A binder at this site has to meet three kinds of chemistry side by side: a helix bearing arginines and a glutamine, an acidic loop, and a largely hydrophobic strand. Covering nonpolar surface is generally favorable, but any polar group stripped of water along the way needs a new partner. The target is a DUF4242 domain-containing protein from the Terrabacteria group, and the binder is a 121-residue nanobody.

Target sequence: MPSYLVETFLARGAAGERQAREQRASSAAEALTRAGTRVRFGGSIHLPEDEICFFTFEAPSGREAALVAQRADLEPLRVVEAVSSIETTACLADRKEHPR

Starting nanobody: EVQLVESGGGVVQPGGSLRLSCAASGFTFSDYTLYWYRQAAGIERELIASISVDGRTTYVKSVKGRFTISRDNSENTMYLQMNSLRAEDTGLYYCATLAFDDDGQSSMLHWGQGTLVTVSS

Here is the predicted structure of the unmutated complex.
Amino acid sequence: MPSYLVETFLARGAAGERQAREQRASSAAEALTRAGTRVRFGGSIHLPEDEICFFTFEAPSGREAALVAQRADLEPLRVVEAVSSIETTACLADRKEHPR
Amino acid sequence: EVQLVESGGGVVQPGGSLRLSCAASGFTFSDYTLYWYRQAAGIERELIASISVDGRTTYVKSVKGRFTISRDNSENTMYLQMNSLRAEDTGLYYCATLAFDDDGQSSMLHWGQGTLVTVSS
């Protein structure tokens, strides 16, 4: 499945809120997977000086990544496909039909 | 194209009420979570309420108990009922959704033009 970054605002000192959001993201991904939507939470990256926190998901498309982010109450501002130079078992992307 | 049009703003006294509407087009309305944001002069827009596809709602502390978000999927319209208005509620109110553009670009928040709410005596 492709990987997605969900961009959110997170205040520079909010480590407790980051942890709470990760728990909600993990729980929402598990619940949606049980309901038949393949998504998996991969972790988060907080940029404290920019007050941005990215949450990573593997999903069939950005629509499912947006859905899980919304169910987890992450307050998403943007969802984009991402490719990491660090290979994980979660980085295998399902190719979708290309616009030709 | 995704379009969101807010309406219902106006001038009210403290303690008053307003009902805002957000008319939506260009996407399958029932498939998306919808948001209300507000922006006071000189500060960033802030999320104040959300409503999911299944009707679950969230509110920030400053509006919880005073504002009620709702949606009517048959009319492609979201609402914000604002009661017990205070001077600090003055600002531009925007509806928003995450939707994909037809051009295959990534999803981002799409915004309306905003409707002005002024709470003053």
């Amino acid at each position: 499945m492709p990987s997605y970054l969900v961009e959110t605002f997170l205040a520079r000192g909010a480590a407790g809120e980051r942890q709470a959001r990760e728990q909600r993201a993990s729980s929402a991904a598990e619940a949606l997977t049980r309901a038949g939507t393949r998504v998996r939470f991969g972790g988060s990256i907080h940029l404290p000086e920019d007050e941005i926190c990215f949450f990573t998901f593997e999903a069939p498309s950005g629509r499912e990544a947006a859905l899980v982010a919304q169910r987890a109450d992450l307050e998403p501002l943007r969802v984009v496909e991402a490719v990491s130079s660090i290979e994980t078992t979660a980085c295998l992307a399902d190719r979708k039909e290309h616009p030709r | 194209e995704v379009q969101l049009v807010e309406s219902g703003g106006g001038v009210v006294q403290p303690g008053g009420s307003l009902r805002l509407s957000c008319a939506a087009s260009g996407f399958t309305f029932s498939d998306y979570t919808l948001y209300w944001y507000r922006q006071a002069a000189g500060i960033e827009r802030e999320l104040i309420a959300s409503i999911s596809v299944d009707g679950r709602t969230t509110y920030v502390k400053s509006v919880k108990g005073r504002f009620t978000i709702s949606r009517d999927n048959s009319e492609n319209t979201m609402y914000l009922q604002m009661n017990s208005l205070r001077a600090e509620d003055t600002g531009l109110y925007y509806c928003a959704t995450l939707a994909f553009d037809d051009d295959g670009q990534s999803s981002m928040l799409h915004w309306g033009q905003g409707t002005l709410v002024t709470v003053s005596s």

All structures and binding outcomes here are computed predictions, not measurements. Numbering is sequential along each chain and follows no antibody scheme. Residues belong to the nanobody unless marked as the target's, and CDR1, CDR2 and CDR3 are its binding loops. Each mutant is made from and compared with the running best, initially the starting nanobody.

## Mutant 1: Y35Q

Q: Is Y35Q predicted to be harmful or helpful?

A: Harmful, apparently, so it is not kept. Y35 in CDR1 only grazes target Q70 and P76, yet with glutamine there the nanobody cannot be placed reliably. Such light contacts hardly explain the loss, though the ring may help shape the binding surface.

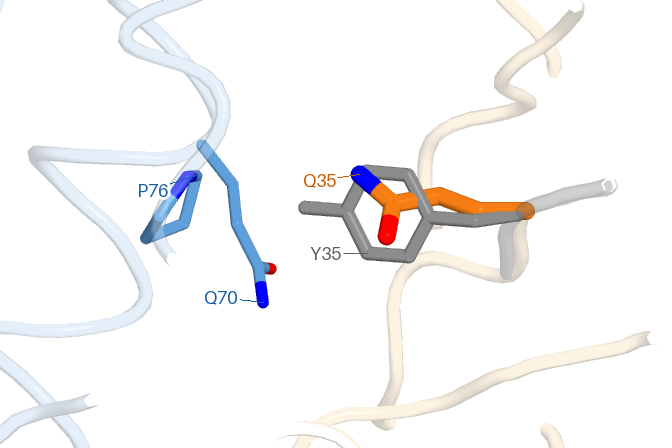
Y35Q is laid onto the earlier design's pose, with the old side chain gray, the new one orange, and target Q70 and P76 blue. In every panel, a dashed line is a polar contact in that particular model; a bond that most other predictions lack is treated as absent in the text.

## Mutant 2: S106Y/L109Y

Q: Does S106Y/L109Y reduce the nanobody's predicted affinity?

A: Yes, it seems to fall sharply, and the pair is dropped. In the starting CDR3, S106 rests on target V80, while L109 lies against target L77 and shares a backbone hydrogen bond with it. The mutant has no dependable binding position. Tyrosine may be too bulky along this strand, but either mutation could be responsible.

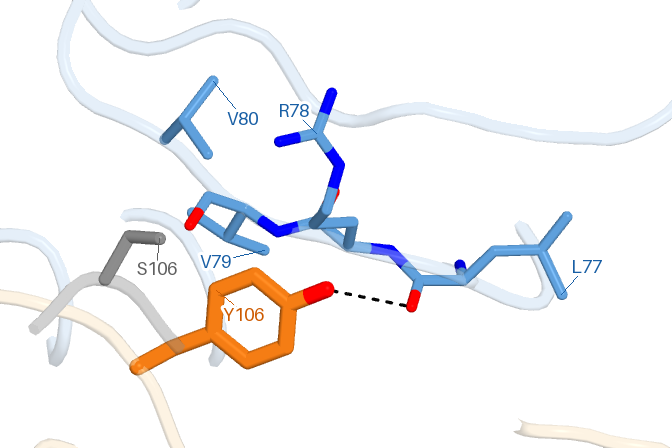
S106Y is shown with target L77, R78, V79 and V80.

## Mutant 3: S106P/M108D

Q: In what direction, if any, would S106P/M108D move binding?

A: No direction; predicted binding stays about level, and the running best is unchanged. In CDR3, proline keeps the serine's contact with target V80 and adds target Y4 and V79. M108 only brushes target L77 and R78, whereas D108 forms a salt bridge with that arginine. Elsewhere, Y35 and S50 engage the target's acidic loop as framework L47 leaves it. The cost of dehydrating the charges may offset these added contacts.

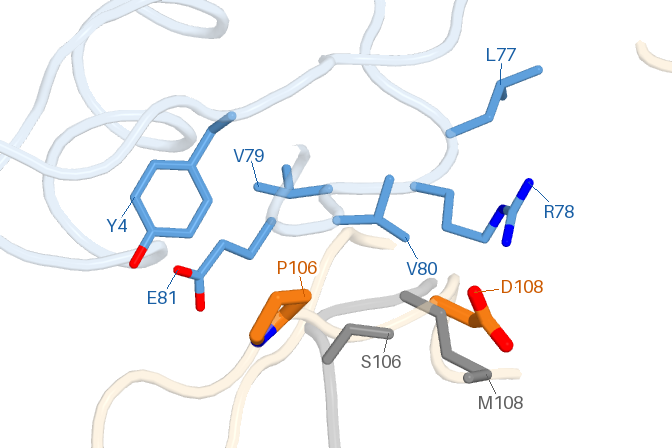
S106P/M108D is shown with target Y4 and L77 through E81.

## Mutant 4: D54N/Q105Y

Q: D54N/Q105Y: good idea or bad idea for binding?

A: Good idea. Predicted affinity rises greatly, and this becomes the running best. D54 in CDR2 only skims target R71, but N54 hydrogen-bonds to that residue's backbone and to target D73. A neutral amide plausibly suits this acidic neighbor better than another carboxylate does. In CDR3, Q105 has no lasting partner, while Y105 leans on target S61.

Y35 and S50 also engage the acidic loop, while packing is lost between T33 and target Q70 and between L47 and target E75. This comparison cannot divide the credit between the two mutations.

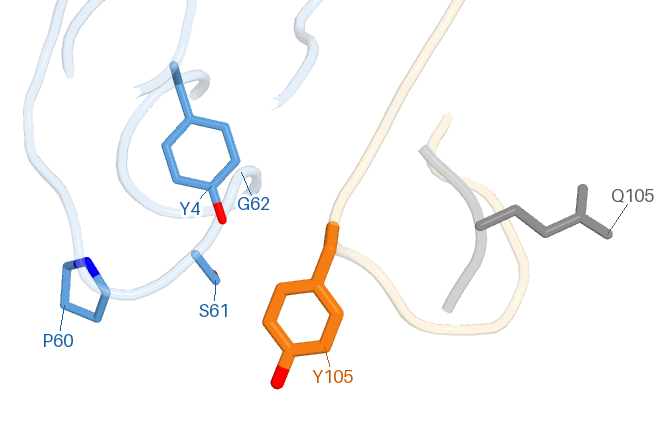
Q105Y is shown with target Y4, P60, S61 and G62, with the old binder laid onto the new pose.

## Mutant 5: T33Y

Q: Does the T33Y mutant still hold onto the target as well as before?

A: No, it is predicted to hold on less well and is set aside. T33 in CDR1 hydrogen-bonds to target Q70 through both backbone and side chain. Tyrosine keeps the backbone bond, lies across target D73, E75 and P76, and bonds to that loop's backbone. However, Y35 and T58 lose contacts with target E75, suggesting that the ring disrupts more useful interactions than it supplies.

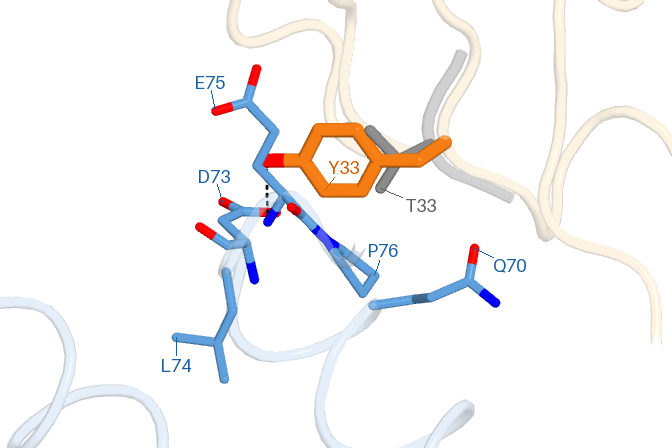
T33Y is shown with target Q70 and D73 through P76.

## Mutant 6: L109F

Q: Should I expect L109F to leave binding intact, or change it?

A: Expect a large change for the worse, so leucine stays. L109 in CDR3 sits against target L77, while phenylalanine makes only glancing contact with target P76 and L77. L98 and S107 gain contacts, but V53 leaves target Q70 and N54 loses its hydrogen bonds. The rigid ring may shift the nanobody enough to loosen CDR2.

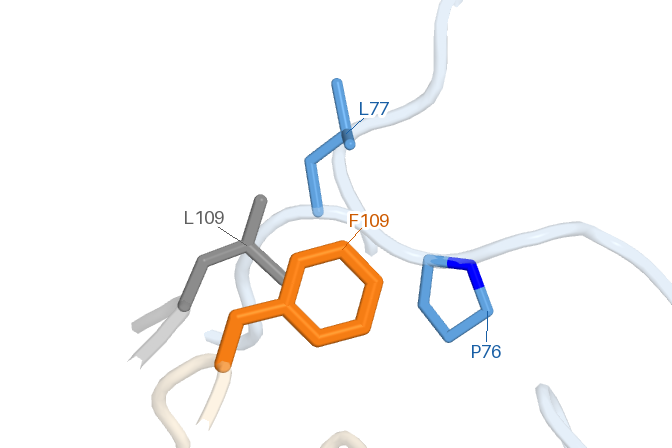
L109F is shown with target P76 and L77.

## Mutant 7: V53T/M108D

Q: Is V53T/M108D predicted to be harmful or helpful?

A: Harmful, apparently, and neither mutation is kept. V53 in CDR2 presses against target Q70 and R71. Threonine, similar in shape but more polar, scarcely reaches them, and N54 loses its bond to the target R71 backbone. In CDR3, D108 is as marginal as methionine, forming no salt bridge this time. The contacts point toward V53T, but it is not tested alone.

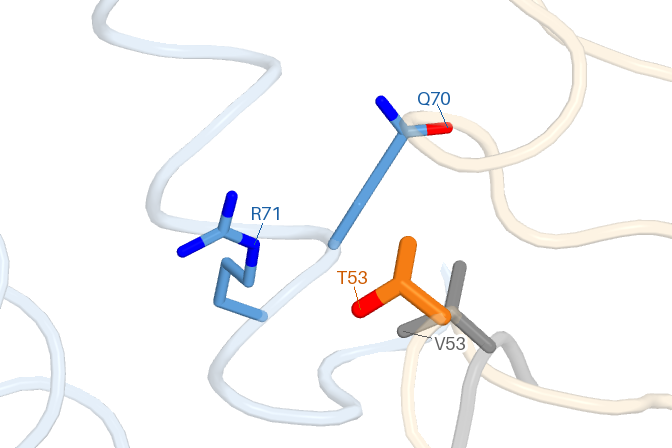
V53T is shown with target Q70 and R71.

## Mutant 8: Y35A

Q: Does Y35A reduce the nanobody's computed affinity?

A: Yes, it seems to drop steeply, so tyrosine stays. In the running best, this CDR1 residue packs against target E75 and L77 and hydrogen-bonds to the backbone of target P76. With alanine, no trustworthy complex emerges, probably because a methyl group replaces neither the ring's surface nor its hydroxyl.

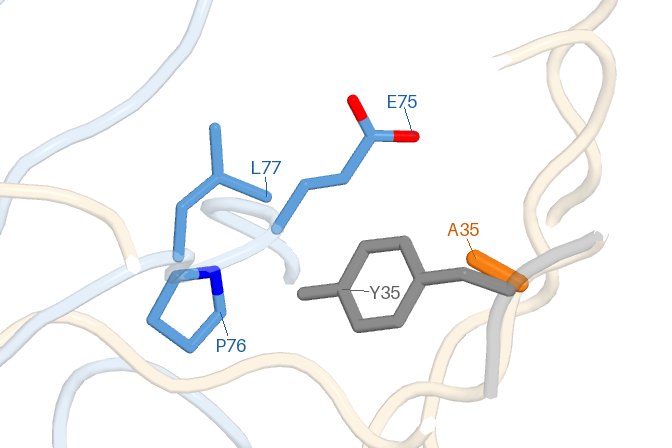
Y35A is laid onto the earlier design's pose beside target E75, P76 and L77.

## Mutant 9: Y35R

Q: In what direction, if any, would Y35R move binding?

A: Far downward, by prediction, and the mutation is discarded. Arginine in CDR1 might seem a natural partner for target E75, but the mutant finds no convincing position. Length and positive charge apparently cannot replace a flat ring that also meets target L77 and bonds to the target P76 backbone.

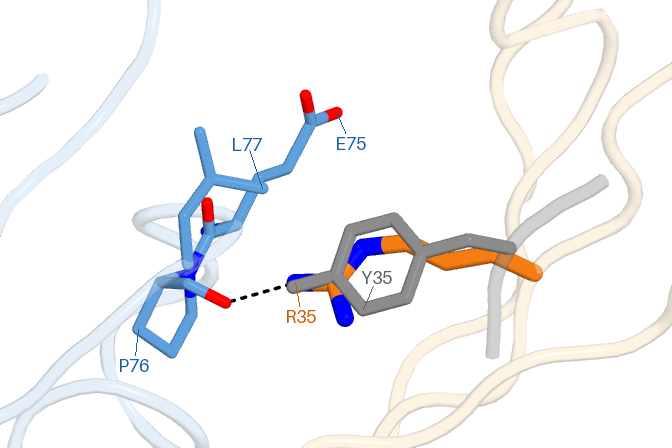
Y35R is shown with target E75, P76 and L77.

## Mutant 10: D31T/L98Y

Q: D31T/L98Y: good idea or bad idea for binding?

A: Bad idea; predicted binding drops heavily, and the running best stands. D31 in CDR1, salt-bridged to target R63 in the starting design, now only grazes target Q70. L98 in CDR3 nestles against target P76 and L77. The mutant's placement is uncertain. Crowding by Y98 is a plausible cause, though D31T cannot be excluded.

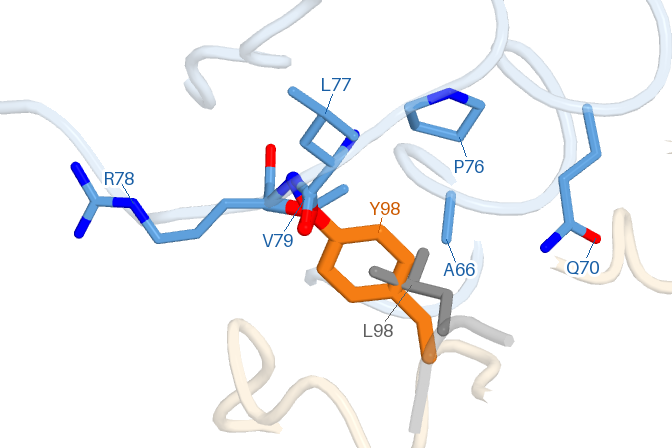
L98Y is shown with target A66, Q70 and P76 through V79.

## Mutant 11: L109Y

Q: Does the L109Y mutant still hold onto the target as well as before?

A: No, its modelled hold is far weaker, and it is not kept. Replacing the CDR3 leucine that meets target L77 leaves no reliable complex. Together with L109F, this suggests that the spot accommodates an aromatic ring poorly. L109Y could also account for mutant 2, although that does not show S106Y to be harmless.

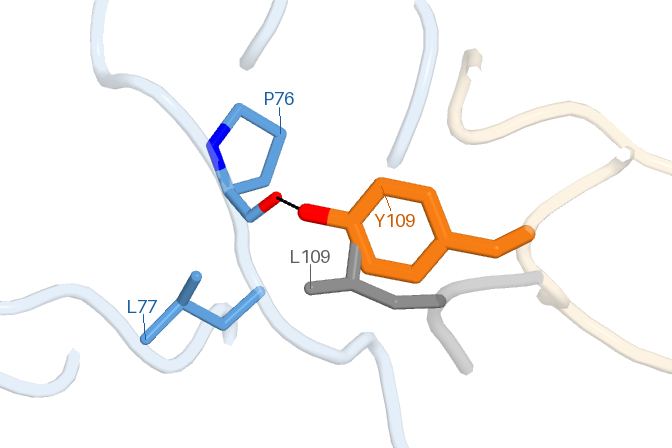
L109Y is shown with target P76 and L77.

## Mutant 12: G104Y

Q: Should I expect G104Y to leave binding intact, or change it?

A: Expect a change for the worse, so glycine remains. G104 in CDR3 lightly touches target G62, and tyrosine finds no consistent partner. The contacts explain little here; the loop may need glycine's backbone flexibility.

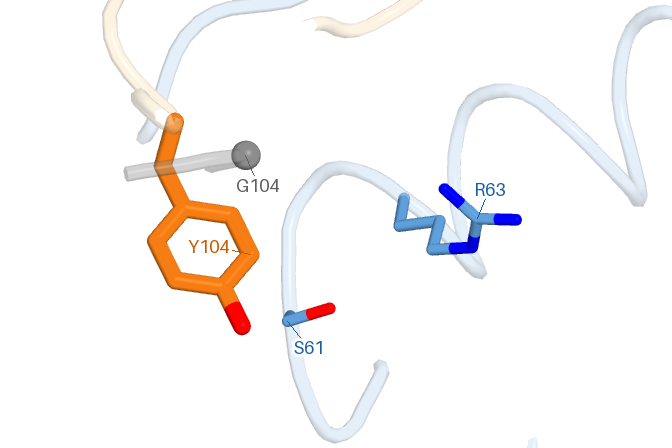
G104Y is shown with target S61 and R63.

## Mutant 13: R56H

Q: Is R56H predicted to be harmful or helpful?

A: Neither, apparently, and the running best keeps arginine. R56 in CDR2 rests on target D73 but also lies near the positive charge of target R24. Histidine avoids that pairing while nearly losing touch with target D73. Reduced repulsion and reduced contact may roughly cancel.

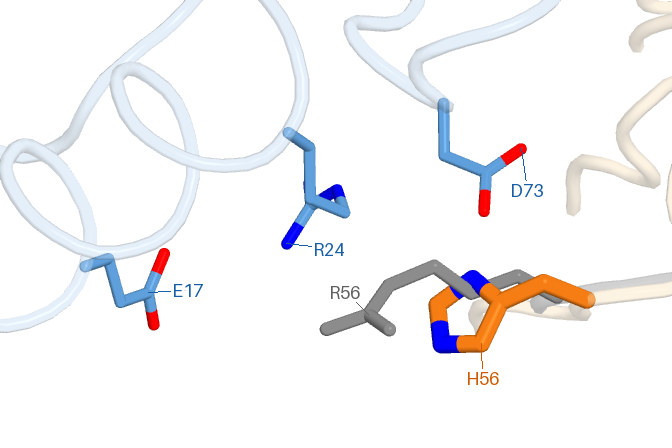
R56H is shown with target E17, R24 and D73.

## Mutant 14: T33N

Q: Does T33N reduce the nanobody's predicted affinity?

A: Yes, it seems to decrease greatly, so threonine stays in CDR1. Asparagine keeps the backbone bond to target Q70 but trades the side-chain bond for packing. Although F100 gains target V79, Y35 stops packing against target E75, and L98 and L109 against target L77. As with T33Y, a larger side chain appears to unsettle the surrounding interface.

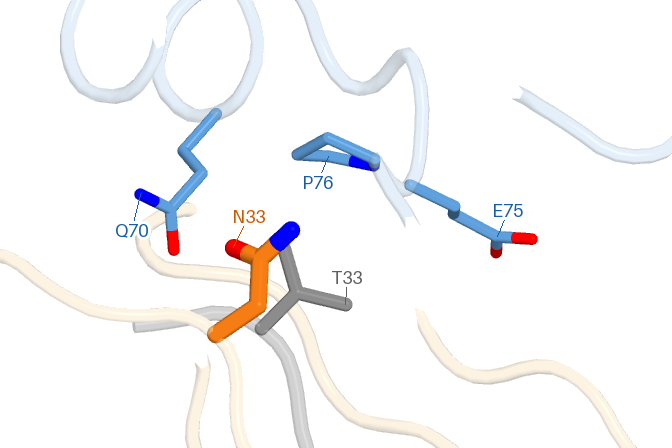
T33N is shown with target Q70, E75 and P76.

## Mutant 15: S107L

Q: In what direction, if any, would S107L move binding?

A: Upward, by prediction, making this the running best. S107 in CDR3 bonds to the target V79 backbone through both its own backbone and its hydroxyl. Leucine keeps the backbone pairing and settles against target G62, A66 and V79, while F100 gives up target A66. Covering this nonpolar patch between helix and strand probably outweighs losing the hydroxyl bond.

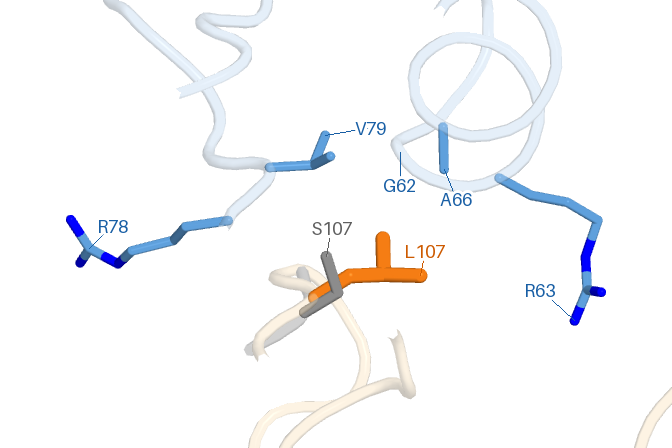
S107L is shown with target G62, R63, A66, R78 and V79.

## Mutant 16: L98G/L107S

Q: L98G/L107S: good idea or bad idea for binding?

A: Bad idea; computed binding falls sharply, so both CDR3 leucines stay. L98 covers target P76 and L77, and L107 covers target G62, A66 and V79. Without them, the nanobody has no well-defined position. Undoing S107L presumably costs something, and glycine probably removes further packing, but the effect of L98G is not isolated.

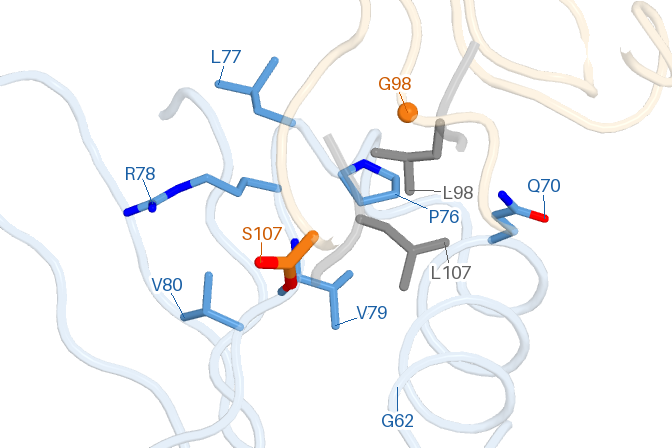
L98G/L107S is shown with target G62, Q70 and P76 through V80.

## Mutant 17: N54D

Q: Does the N54D mutant still hold onto the target as well as before?

A: No, it is predicted to hold on far less well, so asparagine stays. N54 in CDR2 bonds to the target R71 backbone and both bonds to and packs against target D73. Aspartate yields no reliable arrangement. It is nearly the same size, so the likely causes are the loss of a hydrogen-bond donor and repulsion from target D73. This single reversal supports a major role for D54N in mutant 4.

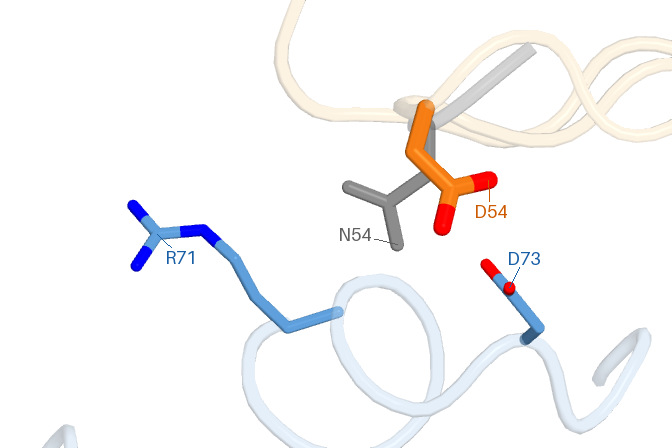
N54D is laid onto the earlier design's pose beside target R71 and D73.

## What this target wants

The overall best is mutant 15, which carries D54N/Q105Y/S107L and is predicted to bind far better than the start, with a confidently modelled interface.

Final nanobody: EVQLVESGGGVVQPGGSLRLSCAASGFTFSDYTLYWYRQAAGIERELIASISVNGRTTYVKSVKGRFTISRDNSENTMYLQMNSLRAEDTGLYYCATLAFDDDGYSLMLHWGQGTLVTVSS

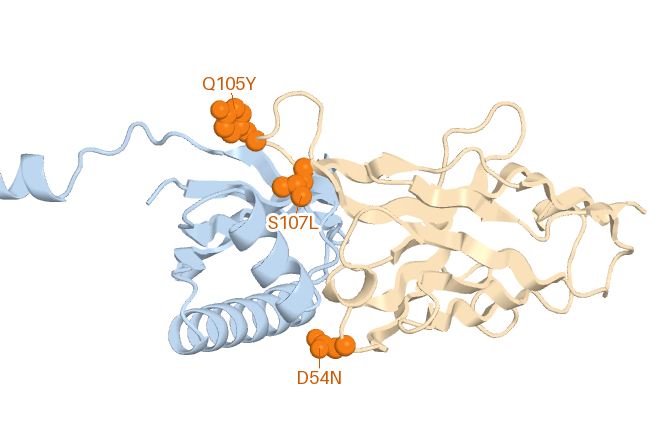
The whole final complex shows the target in pale blue, the binder in pale orange, and the D54N/Q105Y/S107L side chains as orange spheres.

Around the target's acidic loop and the adjoining helix, the predictions favor neutral hydrogen-bonding side chains: asparagine at 54 for target R71 and D73, tyrosine at 35 for target E75 through L77, and a compact threonine at 33 for target Q70. S50, S52 and T58 add hydrogen bonds to the target's acids, and V53 supplies nonpolar contact with the helix.

Along the target's strand, they favor leucines at 98, 107 and 109, with the backbone of 107 paired to target V79. Glycine is preferred to tyrosine at 104, position 56 accepts arginine or histidine, and the separate value of Y105 remains unknown.

The predictions argue against a negative charge at 54, losing the tyrosine at 35, larger side chains at 33 and aromatic rings at 109. With less certainty, they also disfavor a polar residue at 53 or a large size change at 98. Extra contacts are not enough in themselves: the favored mutations add them while leaving the hydrogen bonds at the loop and the leucine packing on the strand in place.